The target is acyl-CoA thioester hydrolase from an unclassified Gillisia.

Target sequence: MKSHQTYVKVRYAETDQMGVVHHGNYAQYLEMARIDWLEELGVSYGSMEKDGIMLPVYVMSFKFLQPAHFEDTLRIETKLMELPRVKIGFEYTIYNQNEQLITTASTVLVFMDSITKRPVRCPQFLLEKLKD

Starting minibinder sequence: GYSVTARNLGMLIDLLDLLTPDDRRRLYASEDVEEIARAAEERYRAKYRSDEPFEVTIRPEPQ

Predicted complex (target, then binder):
């Protein structure tokens, strides 16, 4: 099972004058969701960085279907696209507290050596957990 | 609604921050999407003095 759910309460600072979430904040919501997803596998961003592996975003896509508002609770369902090689891809589906679909998204990230800044393959320790 | 694809996260965030509340309302209604996207790119280039390739694509998603 590769799906994980993250809950985010929309804060005042994340909204405009009309109480609608600024779209840029969705990038942070997705980051929280994929960090949660990795931690469920026992993998942290911090530990990967200590091992010299960075995971920058390569491409990001959003479909903004309905606005989210201040005090909404967003449920973010995160799924792995496929078994990673050099890139790791996630799909996200975001519902509000009334289970209305508000946003879908995807990210593709690249495993990179933090010193050389060159792409590398998915670390073996992560690949092993994904195959379990 | 509307969709956005970007290969430059910083550019995406900065562009989306330039949208007005009225722009957002119209984008959610799939109204004037190309006009709003073009104007936002122009504002982005003016503010950041950028001639770099624009790496954000905005499209309507009527629904």
């Amino acid at each position: 099972m590769k799906s994980h759910q993250t809950y985010v309460k929309v804060r005042y600072a994340e909204t405009d004058q009309m109480g609608v979430v600024h779209h840029g904040n969705y990038a942070q919501y997705l980051e929280m969701a994929r960090i949660d997803w990795l931690e469920e596998l026992g993998v942290s961003y911090g530990s990967m960085e200590k091992d010299g592996i960075m995971l920058p975003v390569y491409v990001m896509s959003f479909k903004f279907l309905q606005p989210a508002h201040f005090e909404d609770t967003l449920r973010i369902e995160t799924k792995l696209m496929e078994l990673p090689r050099v890139k790791i891809g996630f799909e996200y589906t975001i519902y509000n507290q009334n289970e209305q679909l508000i946003t879908t998204a995807s990210t593709v990230l690249v495993f990179m050596d933090s010193i050389t800044k060159r792409p590398v393959r998915c670390p073996q320790f992560l690949l092993e957990k994904l195959k379990d | 609604g509307y969709s956005v694809t970007a290969r430059n996260l910083g550019m995406l965030i900065d562009l989306l921050d330039l949208l007005t509340p009225d722009d957002r309302r119209r984008l959610y209604a799939s109204e004037d999407v190309e006009e709003i996207a073009r104007a936002a790119e122009e504002r982005y280039r003016a503010k950041y003095r950028s001639d770099e390739p624009f790496e954000v694509t905005i499209r309507p998603e009527p629904q």

All structures and binding effects here are computed predictions that still need experimental testing.

## Candidate 1: P21V+Y28A

In the binder's second helix, P21 rests against target D16 and M18, while Y28 hydrogen-bonds to target H23 and contacts F64, L65, Q66 and P67. Does P21V+Y28A improve, impair or maintain binding relative to its parent, the starting design?

Result: Likely impairs, so the parent stays. V21 only grazes D16 and M18, A28 makes no lasting contact, and binder R24 loses its packing against target H23. Removing the large ring is a plausible cause, but the two changes cannot be separated here.

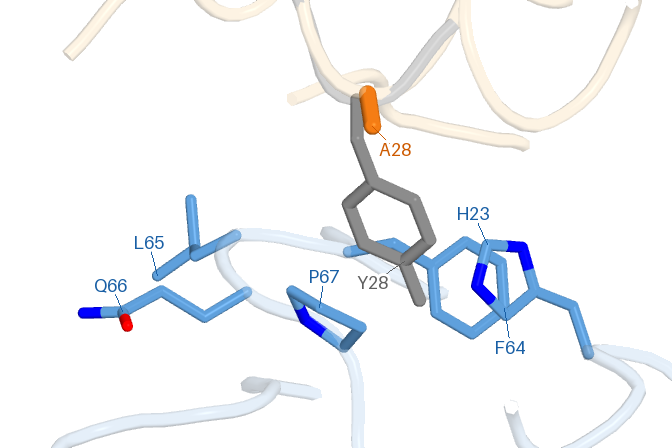
Y28A, with the old side chain in gray, the new one in orange, and target H23, F64, L65, Q66 and P67 in blue. Only one of the repeated predictions is pictured each time, with dashes for its possible hydrogen bonds; the text counts only contacts that most of the models share.

## Candidate 2: L9Q

L9, in the binder's first helix, lies against target M60. Is L9Q positive, negative or null for predicted affinity?

Result: Positive, most likely, and this becomes the parent. Q9 keeps M60 and reaches target V57, while binder L16 gains contact with target F64. Glutamine's longer reach and polar tip may suit a partly exposed site.

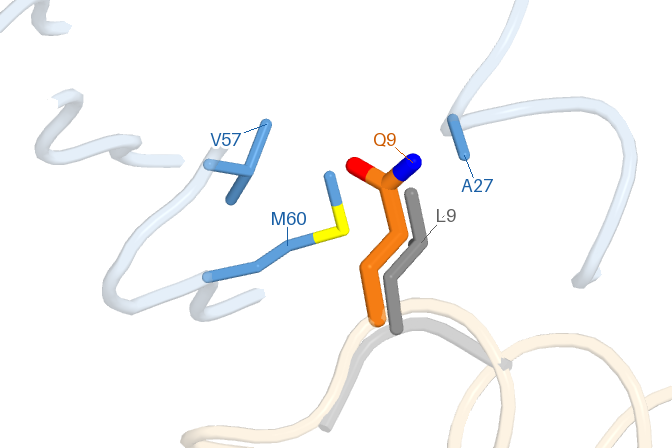
L9Q beside target A27, V57 and M60.

## Candidate 3: Y2Q

On the binder's first strand, Y2 nestles against target H23 and F64, hydrogen-bonding to H23 and pairing backbones with F64. Claim: the Y2Q variant and the parent bind about equally. True or false?

Result: False; the variant is predicted to bind far worse and is dropped. It cannot be placed reliably on the target, which suggests that the aromatic ring helps anchor this strand.

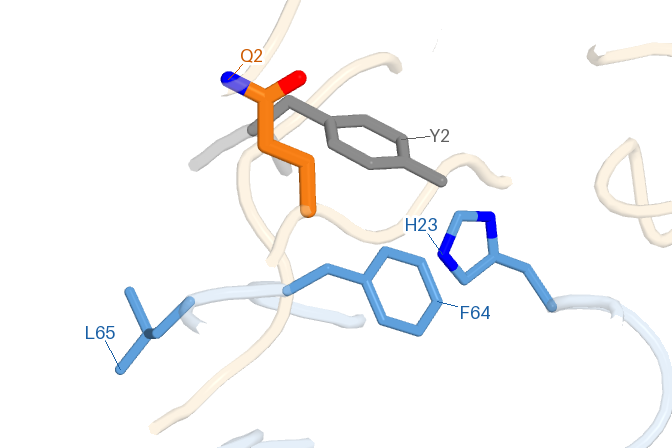
Y2Q overlaid on the parent's pose, with target H23, F64 and L65.

## Candidate 4: Q63N

Q63, the binder's last residue, sits in a loop with no persistent target contact. Would you expect Q63N to improve, impair or maintain binding?

Result: Likely maintains, and the parent is kept. N63 is equally unengaged, so shortening this amide side chain probably matters little.

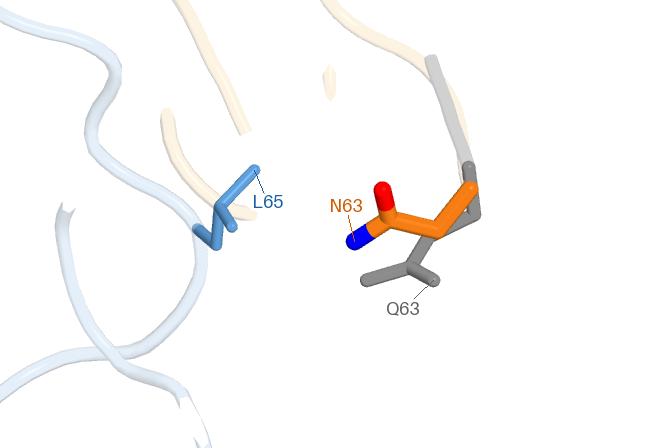
Q63N shown with target L65.

## Candidate 5: I13V

I13, in the binder's first helix, contacts target A27. How would you rate I13V for affinity: positive, negative or null?

Result: Predicted positive, and V13 is carried forward. Valine only brushes target G24 and A27, while binder V4 gains packing against target F62. A smaller side chain may let the binder settle more comfortably against the target's helix.

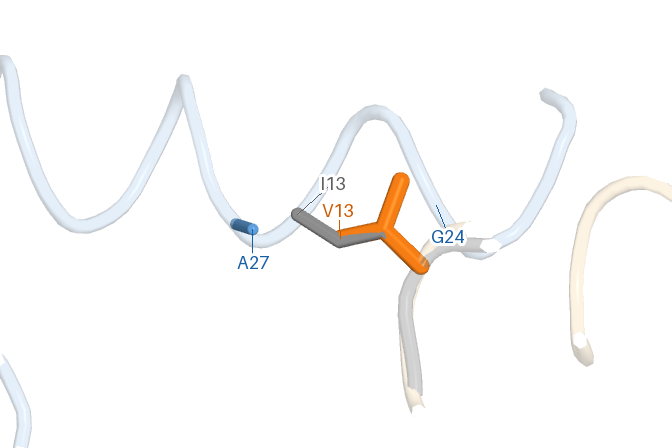
I13V facing target G24 and A27.

## Candidate 6: V4I

Binder V4, on the first strand, pairs backbones with target F62 and touches both F62 and F64. True or false: the V4I variant binds about as well as the parent?

Result: False; predicted binding is weaker, so V4 stays. Isoleucine keeps the same contacts, which leaves the decline unexplained.

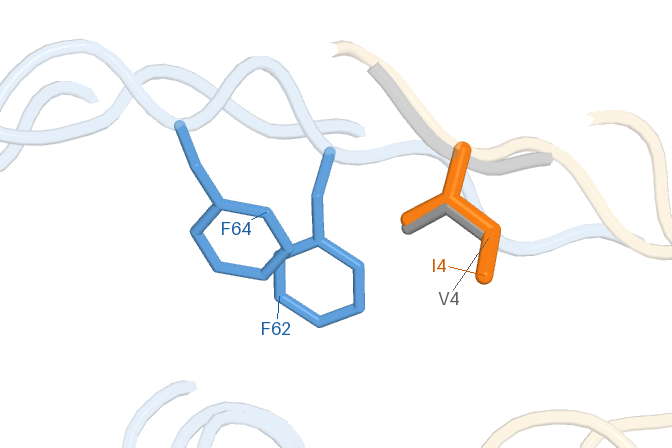
V4I next to target F62 and F64.

## Candidate 7: V13H

Binder V13 lightly touches G24 and A27 on the target's helix. Is V13H expected to improve, impair or maintain binding?

Result: Likely impairs, and the change is discarded. H13 finds no stable partner, and packing is lost between binder V4, T5 and R24 and target F62, S61 and D16, respectively. As with isoleucine, the extra bulk may disturb how the binder sits.

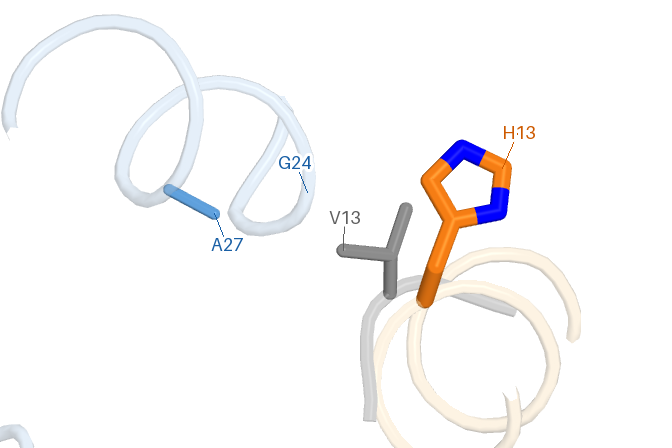
V13H opposite target G24 and A27.

## Candidate 8: Y28N

Binder Y28 hydrogen-bonds to target H23 and spreads across the target stretch from F64 to P67. Would you rate Y28N as positive, negative or null for computed affinity?

Result: Negative, most likely, so Y28 remains. N28 makes only glancing contact with P67. Asparagine can form hydrogen bonds, but it seems too short to reach H23 or cover the surface that the ring does.

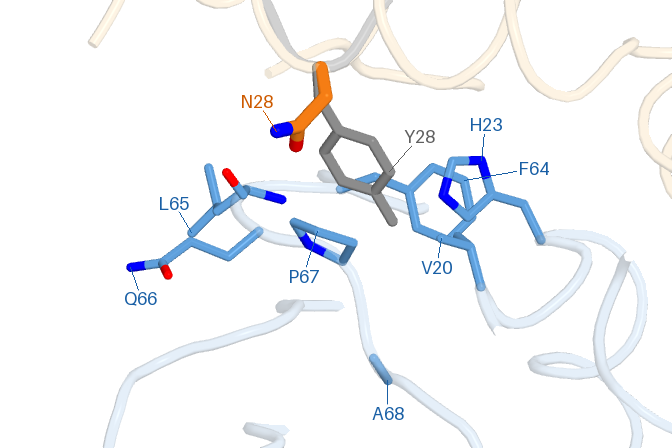
Y28N with target V20, H23 and F64 through A68.

## Candidate 9: Q9K

Binder Q9 lies against target V57 and M60. Claim: Q9K leaves binding about equal to the parent's. True or false?

Result: False; the variant is modelled to bind worse, and Q9 is retained. K9 keeps M60 and forms a salt bridge with target E31, but loses V57 and approaches the positively charged target R34. Binder V4 and T5 also lose their packing against target F62 and S61. Repulsion and lost packing may outweigh the new salt bridge.

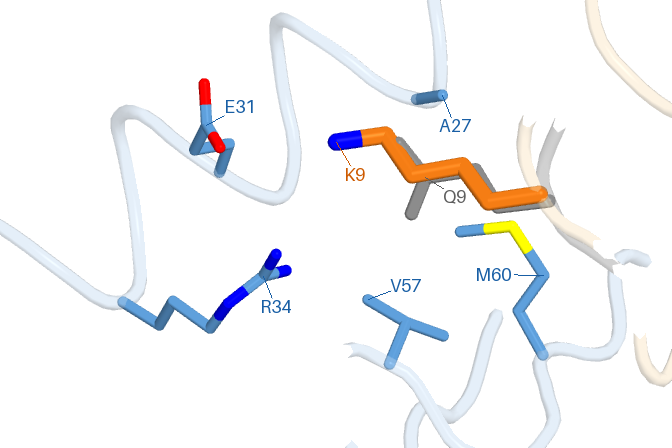
Q9K among target A27, E31, R34, V57 and M60.

## Candidate 10: P21I

In the current parent, P21, early in the binder's second helix, touches the target loop at D16 and Q17. What is your estimate: does P21I improve, impair or maintain binding?

Result: Likely impairs, so proline stays. I21 contacts target D16 and M18, while binder V4 loses its packing against target F62. Proline often suits the start of a helix, and its rigidity may matter more here than a larger hydrophobic surface.

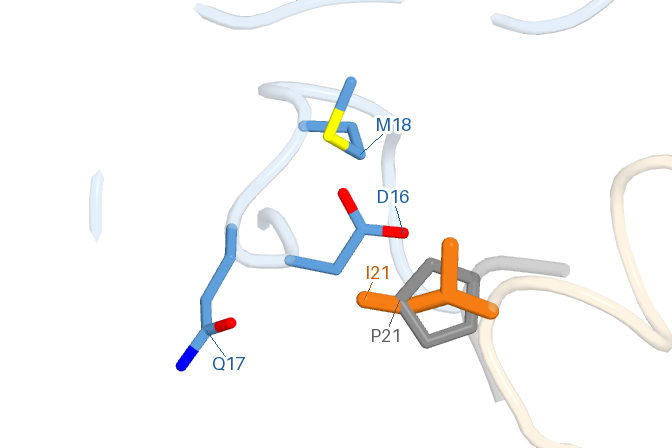
P21I near target D16, Q17 and M18.

## Candidate 11: A6V

A6, on the binder's first strand, shares a backbone hydrogen bond with target M60. Is the expected effect of A6V on affinity positive, negative or null?

Result: Strongly negative, most likely, and the parent stands. V6 keeps the bond and adds packing against M60, and binder P21 gains target M18. However, binder Q9 loses target V57 and binder L12 loses M60. The branched side chain probably crowds M60 at its neighbours' expense.

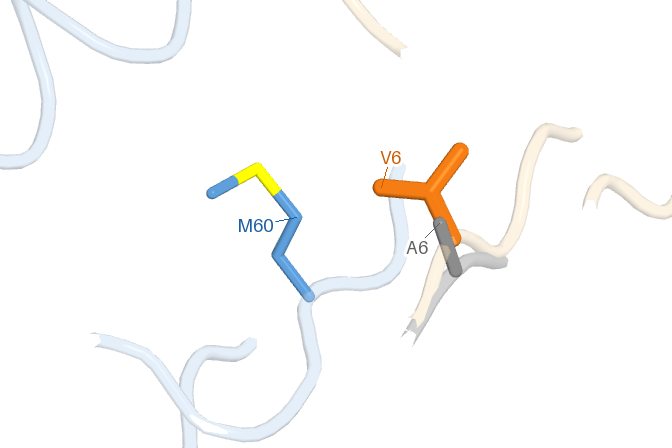
A6V alongside target M60.

## Candidate 12: Y28F+E61D

Binder Y28 hydrogen-bonds to target H23 and covers F64 through P67, while E61, on the binder's second strand, touches target K63. Claim: the Y28F+E61D variant and the parent bind about equally. True or false?

Result: False; predicted binding is far worse, and neither change is kept. F28 preserves the ring contacts but lacks the hydrogen bond, and D61 still touches K63. Binder P21 gains target M18, while binder V4 loses its packing against target F62. The missing hydroxyl is a reasonable suspect, although this pair alone cannot establish that.

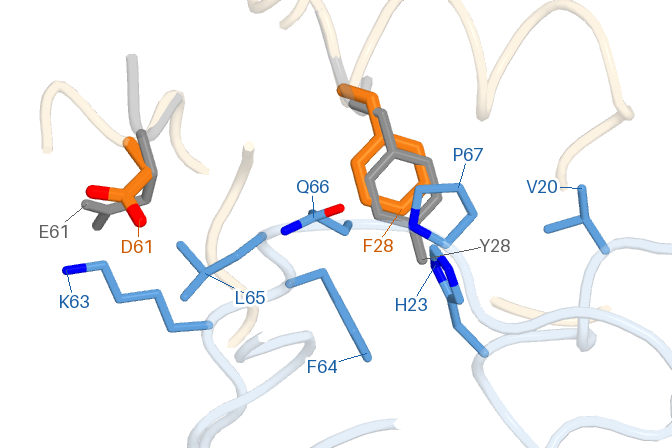
Y28F+E61D with target V20, H23 and K63 through P67.

## Candidate 13: R7H

R7, in the loop after the binder's first strand, contacts target V59. Do you predict that R7H improves, impairs or maintains binding?

Result: Likely improves, giving a new parent. H7 lies against both Y58 and V59 of the target. A compact ring may fit this strand surface better than a long, flexible, charged side chain.

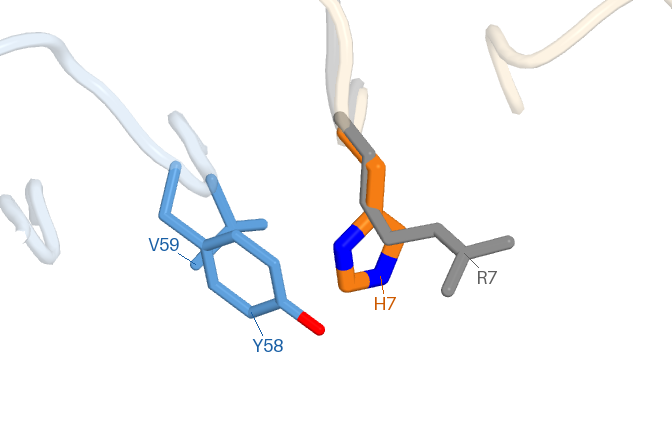
R7H beside target Y58 and V59.

## Candidate 14: L16M

L16, in the binder's first helix, sits against target H23, G24 and F64. How does L16M rate for predicted affinity: positive, negative or null?

Result: Strongly negative, most likely, so L16 stays. No dependable bound arrangement emerges, leaving no new contacts to interpret. Both residues are hydrophobic, so the site may depend on leucine's branched shape.

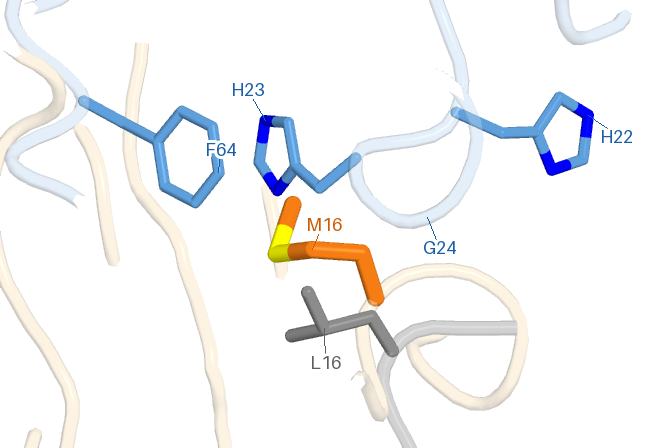
L16M overlaid on the parent's pose, with target H22, H23, G24 and F64.

## Candidate 15: Y2F+L12F

Binder Y2 contacts target H23 and F64, hydrogen-bonding to H23 and to the F64 backbone. L12, in the binder's first helix, touches target M60 and F62. True or false: Y2F+L12F binds about as well as the parent?

Result: False; the variant is predicted to bind better, and both changes are carried forward. F2 gives up only the hydrogen bond to H23. F12 keeps M60 and F62 and extends to target H23, G24 and A27, and binder Q9 also reaches A27. Binder V4, T5 and L16 lose packing against target F62, S61 and G24, respectively. F12 may help by bridging the target's helix and strand, but neither change is tested alone.

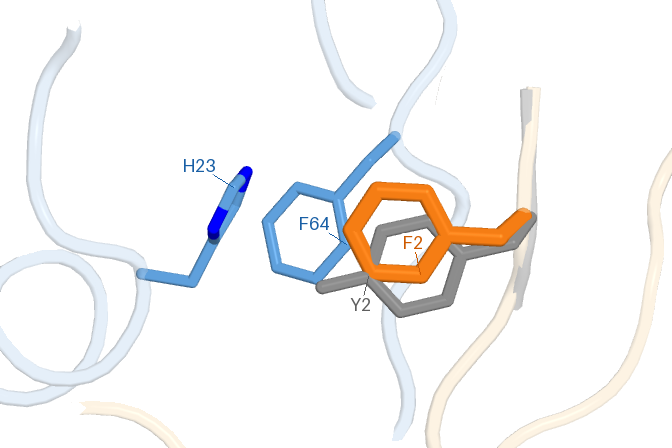
Y2F with target H23 and F64.

## Candidate 16: S3T

S3, on the binder's first strand, touches target K63. Would you estimate that S3T improves, impairs or maintains binding?

Result: Likely maintains, and S3 is kept. T3 makes the same contact, so its extra methyl group appears to add little.

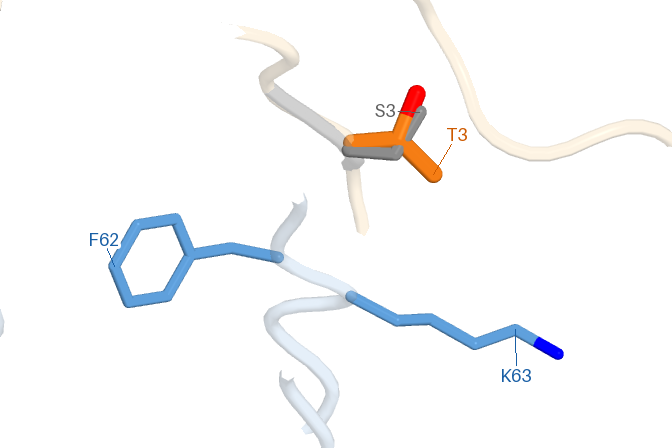
S3T near target F62 and K63.

## Candidate 17: E61D

In this parent, binder E61 rests against target K63 and forms a salt bridge with it. Is E61D alone positive, negative or null for computed affinity?

Result: Null, most likely, so the parent is unchanged. D61 touches K63 without the salt bridge, and binder S3 loses its K63 contact, suggesting that both interactions are dispensable. This points toward Y28F as the cause of the decline in candidate 12, although the parents differ.

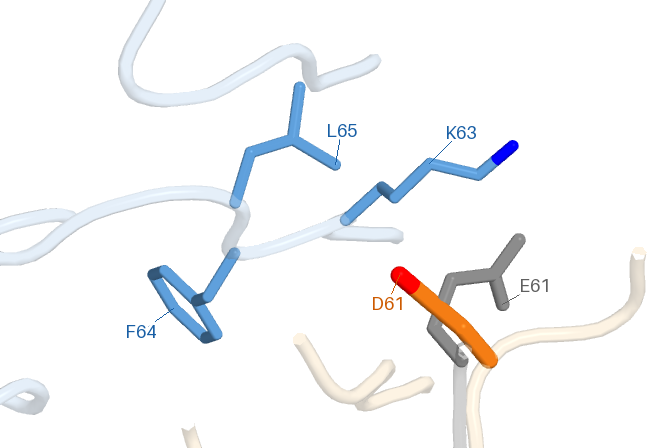
E61D with target K63, F64 and L65.

## What the predictions favor

The best design overall is candidate 15, which carries Y2F+R7H+L9Q+L12F+I13V. It is predicted to bind far better than the starting design, with a confidently modelled interface.

Final sequence: GFSVTAHNQGMFVDLLDLLTPDDRRRLYASEDVEEIARAAEERYRAKYRSDEPFEVTIRPEPQ

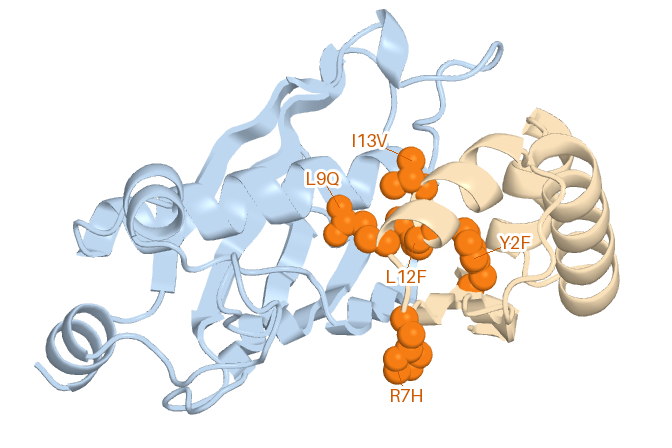
The final complex, with the target in pale blue, the binder in pale orange and side chains that differ from the start as orange spheres.

The predictions favor a binder strand whose positions 2, 4 and 6 pair backbones with target F64, F62 and M60. Position 2 does best with an aromatic ring, position 4 with valine and position 6 with a small alanine. Histidine suits the adjoining loop at position 7.

In the binder's first helix, the favored set is neutral glutamine at 9, phenylalanine at 12 (tested only together with F2), compact valine at 13 and leucine at 16. In the second, it is proline at 21 and tyrosine at 28, apparently for both its ring and its hydrogen bond to target H23. Binder R24 forms a salt bridge with target D16, though it is never varied.

Binder positions 3, 61 and 63 tolerate conservative changes. The predictions argue against extra bulk at 4, 6 or 13, lysine at 9 near target R34, methionine at 16, replacing the proline at 21, and removing the ring at 2 or 28.